# Interface mutations in a minibinder designed against chorismate mutase

The target is a chorismate mutase from the Terrabacteria group, an enzyme that converts chorismate to prephenate in aromatic amino acid biosynthesis. The site considered here is a mostly helical surface with an adjoining loop.

Target sequence, which may be one domain of the protein: MVRAVRGATTVANNNADEILSETQRLLCEMAQRNELKEDDIISIIFTLTKDLDAVFPAIAARNIGWTSTALMCMNEIDVPGSLEKCIRIMMHVNTDKDKKDIKHVYLNGAKVLRPDLT

Starting minibinder, 76 residues: GYIDFEAMSDDSLRRAVRASFDYLEERGLLAPVNARLYSNPDKMSRDELERAGRPFDMLARNNGDKELAAFYEEAQ

In silico complex, binder last:
Amino acid sequence: MVRAVRGATTVANNNADEILSETQRLLCEMAQRNELKEDDIISIIFTLTKDLDAVFPAIAARNIGWTSTALMCMNEIDVPGSLEKCIRIMMHVNTDKDKKDIKHVYLNGAKVLRPDLT
Amino acid sequence: GYIDFEAMSDDSLRRAVRASFDYLEERGLLAPVNARLYSNPDKMSRDELERAGRPFDMLARNNGDKELAAFYEEAQ
């Protein structure tokens, strides 16, 4: 079955190394918590808020060995008052898990985005 | 499964990260960001060691690299 996995995190600075290391951590957490191998992953979409433009976060997927996965980087919608310096990830995956058993991952400042009624 | 870093002592994780770094660097497999951030495991905090070890372990798992994976096995 196809399922979606969401992830988000924040960084303190618009810095390439910081963006990449934090994206690597988020990807690893998403894969580990959902028991995913690269072959299970159909696609990964990254968004960055407008205040982050130092590097393509998709490079982080290559850095952890995911070199055969379809990747795309996009700008996040610029809504006034929304969470700043935020990296968001959407994975589409093949899994036998039910929708309710998918573990979405919110790190650092992005924890404000998770629903209270999970 | 995956490696339980919380079960590893600081010293064990530091040795594994150091060995992983040297192994990957020697083979030209070390991503530039990881080379810049994790070049000195002796000075890294526990949090930094985990941040380095997770992508290294993921790389080993994804590539079937038994030698790289072995650096973390004694913690499991």
């Amino acid at each position: 079955m196809v399922r979606a996995v969401r992830g988000a995190t924040t960084v303190a600075n618009n810095n390439a190394d910081e963006i990449l290391s934090e994206t690597q951590r988020l990807l690893c957490e998403m894969a580990q918590r959902n028991e995913l191998k690269e072959d299970d992953i159909i696609s990964i979409i990254f968004t960055l808020t407008k205040d982050l433009d130092a590097v393509f976060p998709a490079i982080a997927a290559r850095n952890i060995g995911w070199t055969s996965t379809a990747l795309m980087c996009m700008n996040e919608i610029d809504v006034p008052g929304s969470l700043e310096k935020c990296i968001r990830i959407m994975m589409h995956v093949n899994t036998d898990k039910d929708k309710k058993d998918i573990k979405h991952v919110y790190l650092n400042g992005a924890k404000v985005l998770r629903p209270d009624l999970t | 499964g995956y490696i339980d870093f919380e079960a590893m002592s600081d010293d064990s994780l530091r040795r594994a990260v150091r060995a992983s770094f040297d192994y990957l660097e020697e083979r030209g497999l070390l991503a530039p960001v990881n080379a810049r951030l994790y070049s000195n495991p002796d000075k890294m905090s526990r949090d930094e060691l985990e941040r380095a070890g997770r992508p290294f372990d993921m790389l080993a798992r994804n590539n079937g690299d038994k030698e790289l994976a072995a650096f973390y096995e004694e913690a499991q």

One side of the site is a helical stretch rich in charged and polar residues, including target D17, S21, E22, Q24, R25, E29 and Q32, with L20 and C28 among them. Beside it lie target N63 and I64 and the loop residues G65 and W66. The binder faces this surface mainly with its second and third helices.

All structures are computed and all outcomes reflect a model's scoring of the interface, not measurements. Each mutant is made from, and compared with, the current lead, initially the starting design.

## 1. R36H, L37M and Y38H

The mutant combining R36H, L37M and Y38H in helix 2 underperforms the starting design in silico by a wide margin. Originally, binder R36 forms a salt bridge with target D17, L37 rests against the same aspartate, and Y38 grazes target S21. The mutant cannot be placed reliably on the target. A mostly neutral histidine would probably weaken the salt bridge, but the three effects cannot be separated.

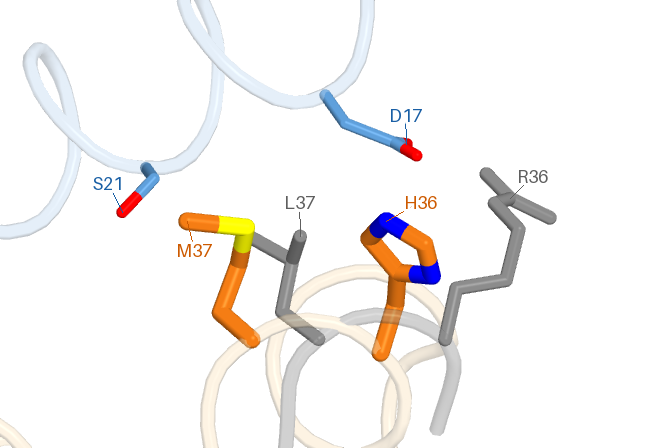
Binder mutations R36H and L37M near target D17 and S21, with old side chains in gray, new ones in orange and target residues in blue. In every panel, a dashed line is a polar contact in that particular model; some don't hold up in repeat predictions, and the text doesn't count them.

## 2. Y2F

Y2F, in the binder's N-terminal loop, comes out behind in the prediction. The tyrosine lies against target Q32, while the phenylalanine touches both Q32 and A31. Elsewhere, binder M58 loses contact with target W66. Removing the hydroxyl may shift the binder in a way that outweighs the added local packing.

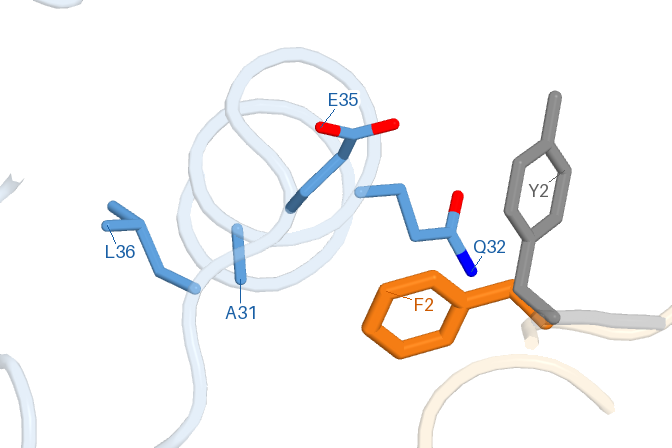
Binder mutation Y2F with target A31, Q32, E35 and L36.

## 3. D57A

With D57A in helix 3, the mutant is superior by the score and becomes the current lead. The aspartate only brushes target Q32, and the alanine has no persistent partner, so the benefit appears indirect. Binder N62 trades its hydrogen bond to the target G65 backbone for bonds to the I64 backbone and W66, while binder M58 parts from W66. Alanine favors helices more than aspartate does and may steady this segment.

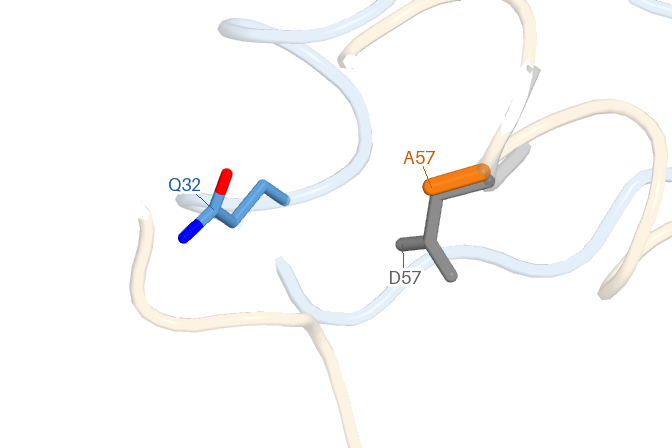
Binder mutation D57A beside target Q32.

## 4. Y2F, V33L and M58F

Together, Y2F, V33L in helix 2 and M58F in helix 3 fall far behind in the prediction. In the current lead, binder Y2 contacts target Q32 and E35 and hydrogen-bonds to the L36 backbone. Binder V33 meets target D17 and L20, and M58 meets target C28 and I64. No dependable pose emerges for the mutant, leaving the lost hydroxyl and the added bulk as possible causes only.

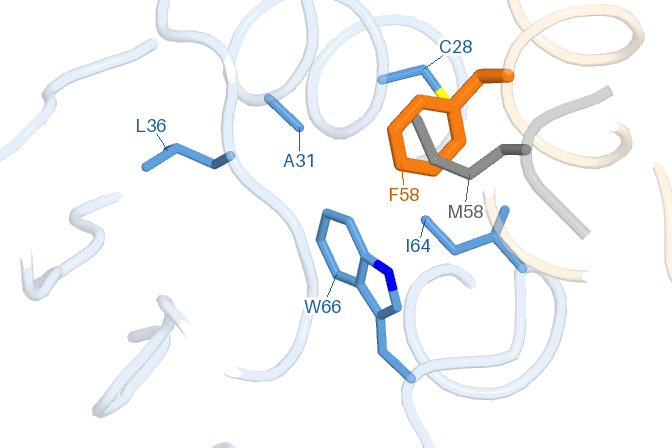
Binder mutation M58F among target C28, A31, L36, I64 and W66.

## 5. A31S

A31S, in the loop before helix 2, is greatly inferior by the score. Alanine and serine both sit against target N63, and the new hydroxyl forms no hydrogen bond with it. An unpaired polar group can be costly at an interface, but the contacts do not explain so large a drop.

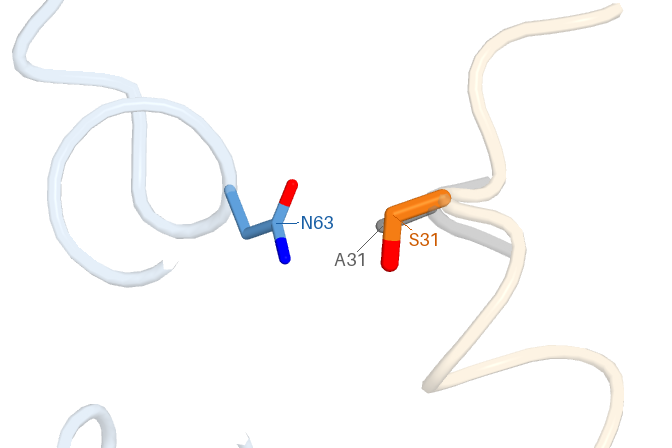
Binder mutation A31S next to target N63.

## 6. Y2F, A31S, P55V and A57D

Combining the loop mutations Y2F and A31S with P55V and A57D in helix 3 gives a mutant that outperforms the current lead in silico. All four are carried forward, which undoes D57A.

Binder S31 now hydrogen-bonds to target N63, and V55 settles against target I64, which the proline only skimmed. Binder F2 still touches target Q32 and E35 without the tyrosine's backbone bond, and D57 is peripheral. Helix 2 gains hydrogen bonds from N34 to the target N63 backbone and from Y38 to target Q24, while L37 reaches target S21. In exchange, binder V33 leaves target D17, and N62 loses its bonds to target I64 and W66.

Replacing a helical proline may let the binder reseat, which could explain why Y2F and A31S are accommodated here after faring poorly alone. No mutant isolates P55V, however.

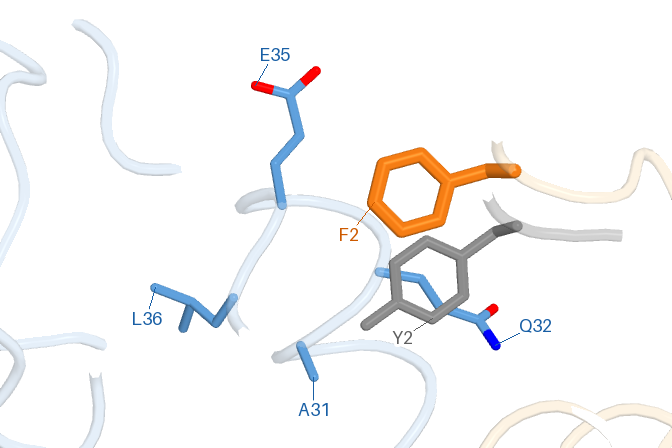
Binder mutation Y2F alongside target A31, Q32, E35 and L36.

## 7. R51Y

R51Y in helix 3 underperforms heavily in silico. The arginine forms a salt bridge with target E22, despite lying against the like-charged target R25. Tyrosine retains contact with R25 and hydrogen-bonds to it, but the salt bridge disappears, and binder R54 loses contact with target C28. Pairing with E22 therefore seems to matter more than relieving the repulsion.

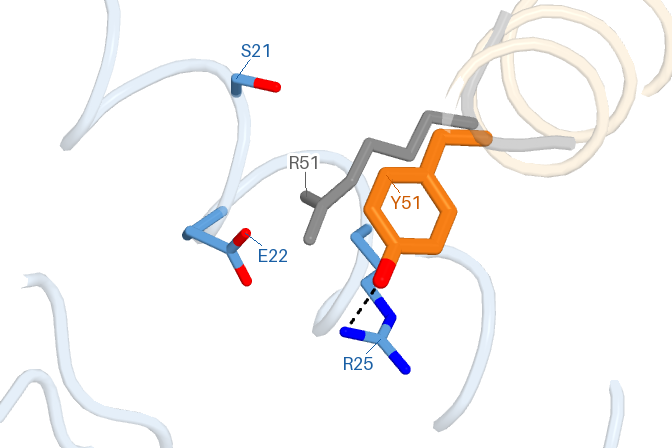
Binder mutation R51Y with target S21, E22 and R25.

## 8. F2Y, S31N, R54F and M58E

The prediction puts the combination of F2Y, S31N, R54F and M58E behind the current lead. Binder Y2 lacks the phenylalanine's stable target contacts, whereas N31 preserves the hydrogen bond to target N63. In helix 3, F54 spreads across target R25, C28, E29 and Q32 without the arginine's polar bonds. Binder E58 keeps the methionine's neighbors and hydrogen-bonds to target W66. Placing a carboxylate against the largely nonpolar target C28, I64 and W66 is a plausible cost, though it is not tested alone.

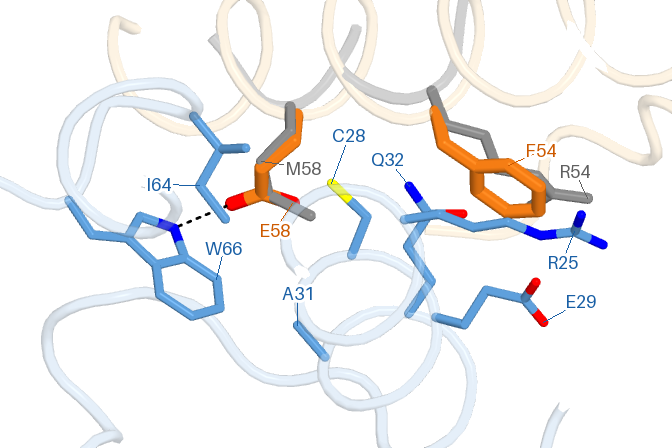
Binder mutations M58E and R54F with target R25, C28, E29, A31, Q32, I64 and W66.

## 9. V55M

By the score, V55M in helix 3 is far inferior. Both side chains contact target I64, but their neighbors rearrange. Binder R54 and M58 come to rest on target Q32, R54 leaves target C28, and N62 switches its backbone partner from target G65 to I64. The longer methionine may displace the helix at a point with room only for a compact residue.

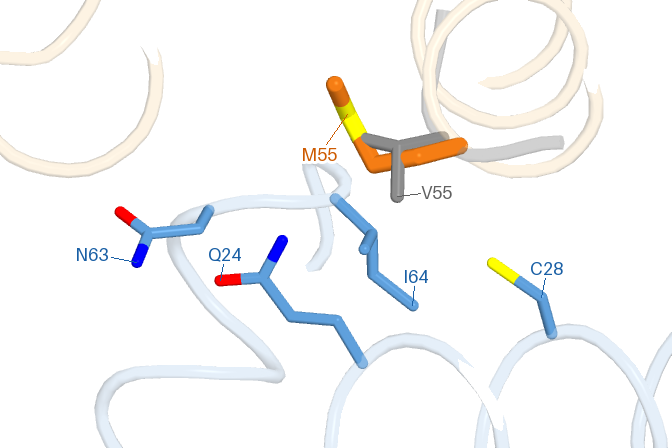
Binder mutation V55M near target Q24, C28, N63 and I64.

## 10. V33D, N63R and Y72F

The binder bearing V33D, N63R and Y72F comes out ahead in the prediction and becomes the current lead. Like the valine, D33 touches target L20 and N63, but it also hydrogen-bonds to that asparagine, at the price of sitting near the negative target D17. Binder R51 gains a bond to the target S21 backbone. The binder's own positions 63 (helix 3) and 72 (helix 4) make no lasting target contact before or after. The new hydrogen bonds offer an explanation, although indirect contributions from those two positions remain possible.

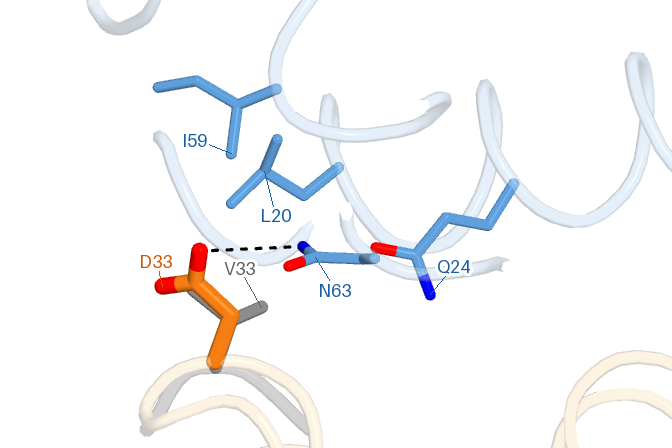
Binder mutation V33D with target L20, Q24, I59 and N63.

## 11. L37M

L37M in helix 2 performs about level with the current lead in silico and is not retained. Methionine keeps the leucine's contacts with target D17 and S21 and extends to L20, while binder R36 loses its packing against D17. These changes may offset each other, consistent with an exchange of similarly sized hydrophobic residues.

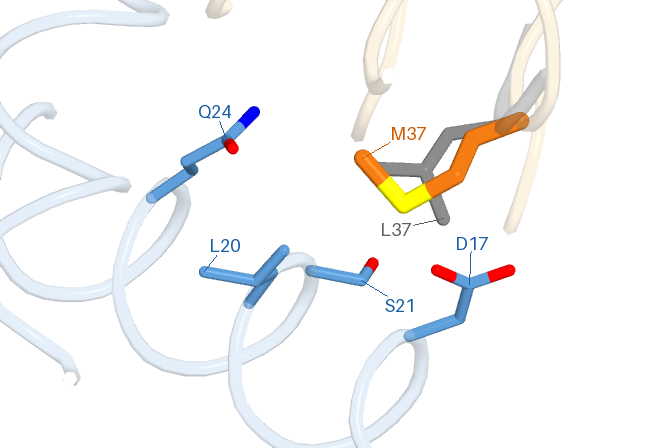
Binder mutation L37M beside target D17, L20, S21 and Q24.

## 12. L37Y, R54Q and N62Y

With L37Y, R54Q and N62Y, the design comes out far behind in the prediction. In the current lead, binder L37 lies against target D17 and S21, and R54 engages target C28, E29 and Q32. Binder N62 hydrogen-bonds to target W66 and the backbone of I64 and G65. The mutant's placement is too uncertain to assign contacts. Tyrosine could crowd position 37 or fail to reproduce the amide's bonds at 62, but neither cause is established.

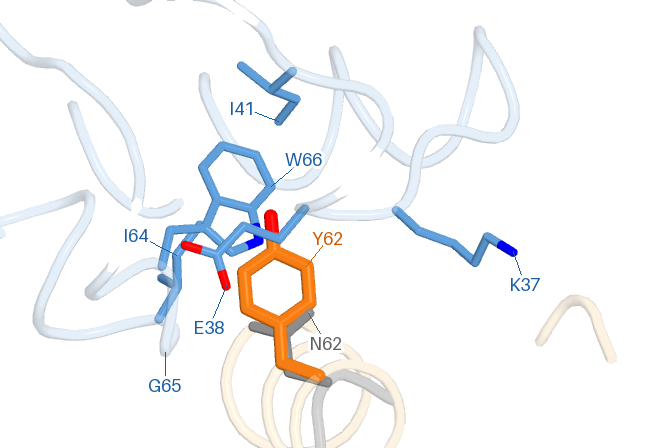
Binder mutation N62Y, with the mutant laid onto the earlier design's pose, near target K37, E38, I41, I64, G65 and W66.

## 13. L37N

L37N proves inferior by the score. Asparagine maintains the leucine's contact with target D17 but no longer reaches S21. Since methionine is tolerated here, the position appears to prefer a nonpolar side chain long enough to cover both target residues, even though they are polar.

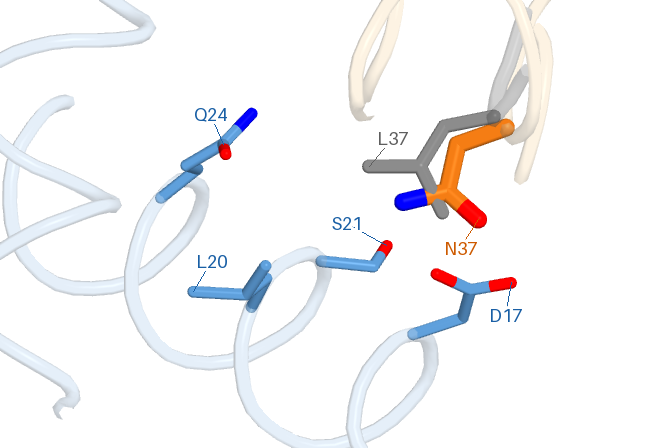
Binder mutation L37N with target D17, L20, S21 and Q24.

## 14. A7K, S31P, D33V and R54W

The mutant carrying A7K, S31P, D33V and R54W strongly underperforms in silico. Binder loop position 7 has no stable target partner in either form. P31 and V33 cannot supply the side-chain hydrogen bonds that S31 and D33 make to target N63. Binder W54 covers target C28, E29 and Q32 without the arginine's polar bonds, and a new salt bridge joins binder D47 to target R25. The lost bonding to N63 may contribute, though the mutations are confounded.

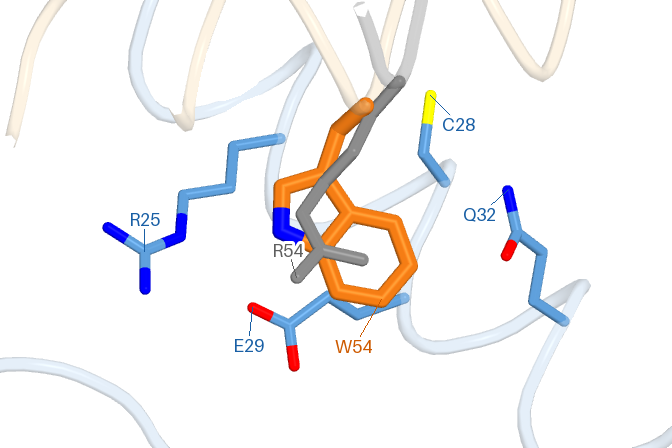
Binder mutation R54W against target R25, C28, E29 and Q32.

## 15. D33A, L37M and M58W

D33A, L37M and M58W together are far inferior by the score. Binder A33 scarcely reaches target N63, and both it and S31 now lack a hydrogen bond there. Binder M37 contacts target L20 in place of S21, while W58 occupies the methionine's patch on target C28, I64 and W66. Because L37M alone is neutral, the lost hydrogen bonds or the bulky tryptophan are likelier causes.

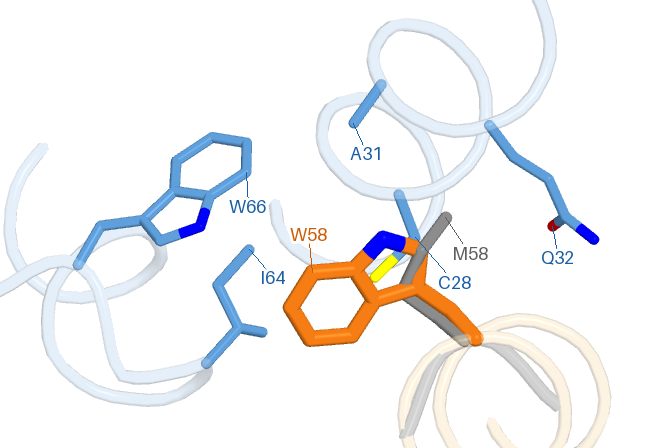
Binder mutation M58W, with the old binder laid onto the new pose, among target C28, A31, Q32, I64 and W66.

## 16. F21H, D33V, M58F and F71R

The prediction places the mutant with F21H, D33V, M58F and F71R far behind. Binder V33 still touches target L20 and N63 but loses the aspartate's hydrogen bond, and F58 adds target A31 to the methionine's contacts. Binder positions 21 (helix 1) and 71 (helix 4) do not steadily engage the target in either design. Replacing their phenylalanines with polar residues could weaken the binder's fold, which interface contacts would not reveal.

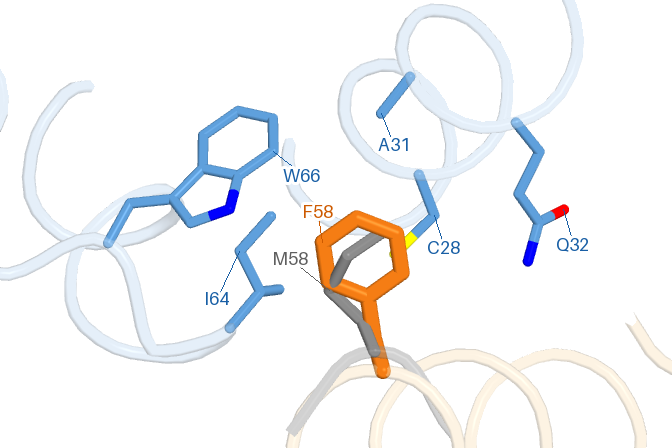
Binder mutation M58F with target C28, A31, Q32, I64 and W66.

## 17. R54S

R54S in helix 3 is roughly equal by the score, and the current lead stays unchanged. Serine still touches target C28 but gives up the salt bridge to E29 and the hydrogen bond to Q32. Binder R51 also loses its bond to the target S21 backbone. These interactions apparently add little, perhaps because water competes for them, so their loss is a weak explanation for the earlier results involving position 54.

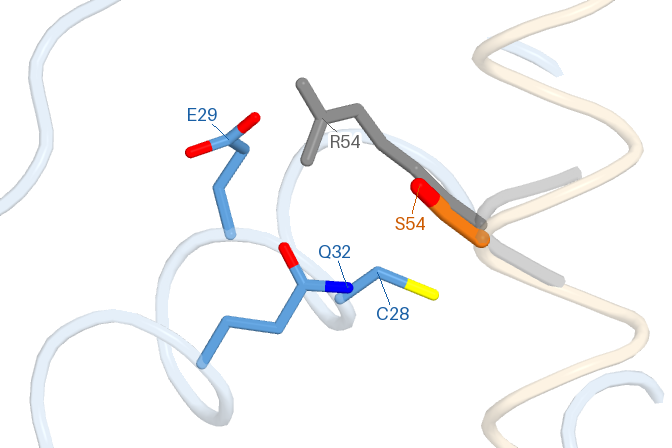
Binder mutation R54S beside target C28, E29 and Q32.

## The final design and the preferences of the site

The best design is mutant 10, which differs from the start by Y2F, A31S, V33D, P55V, N63R and Y72F. It far outperforms the starting design in silico, and its interface is predicted with confidence.

Final sequence: GFIDFEAMSDDSLRRAVRASFDYLEERGLLSPDNARLYSNPDKMSRDELERAGRVFDMLARNRGDKELAAFFEEAQ

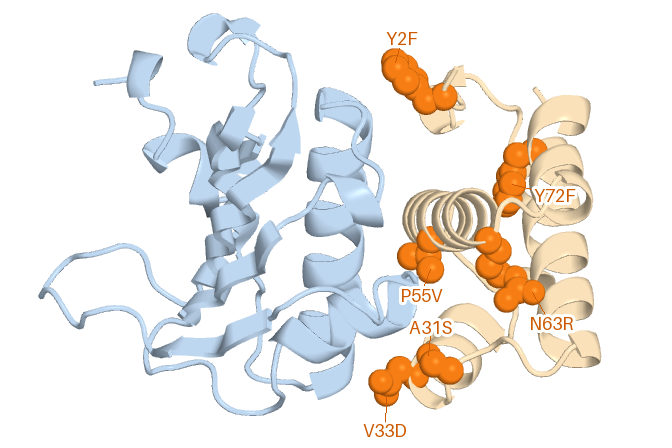
The final complex, with the target in pale blue, the binder in pale orange and side chains that differ from the start as orange spheres.

The predictions favor a binder that offers hydrogen-bond partners to target N63 and Q24, here through S31, D33, N34 and Y38. They also favor nonpolar cover for target C28, I64 and W66, provided by a compact V55, a flexible M58 and L59, with binder N62 bonding to the adjacent target loop. Much of this rests on combined mutations or on contacts alone, and context matters, since S31 and F2 each fare poorly when introduced singly.

Single mutations give the clearest guidance. The predictions favor arginine at binder position 51, opposite target E22, and leucine or methionine at 37, while position 54 can do without its salt bridge. They disfavor tyrosine at 51, a short polar residue at 37 and a long side chain at 55. More tentatively, they favor keeping aromatic or acidic residues out of position 58 and preserving the hydrogen bonds to target N63.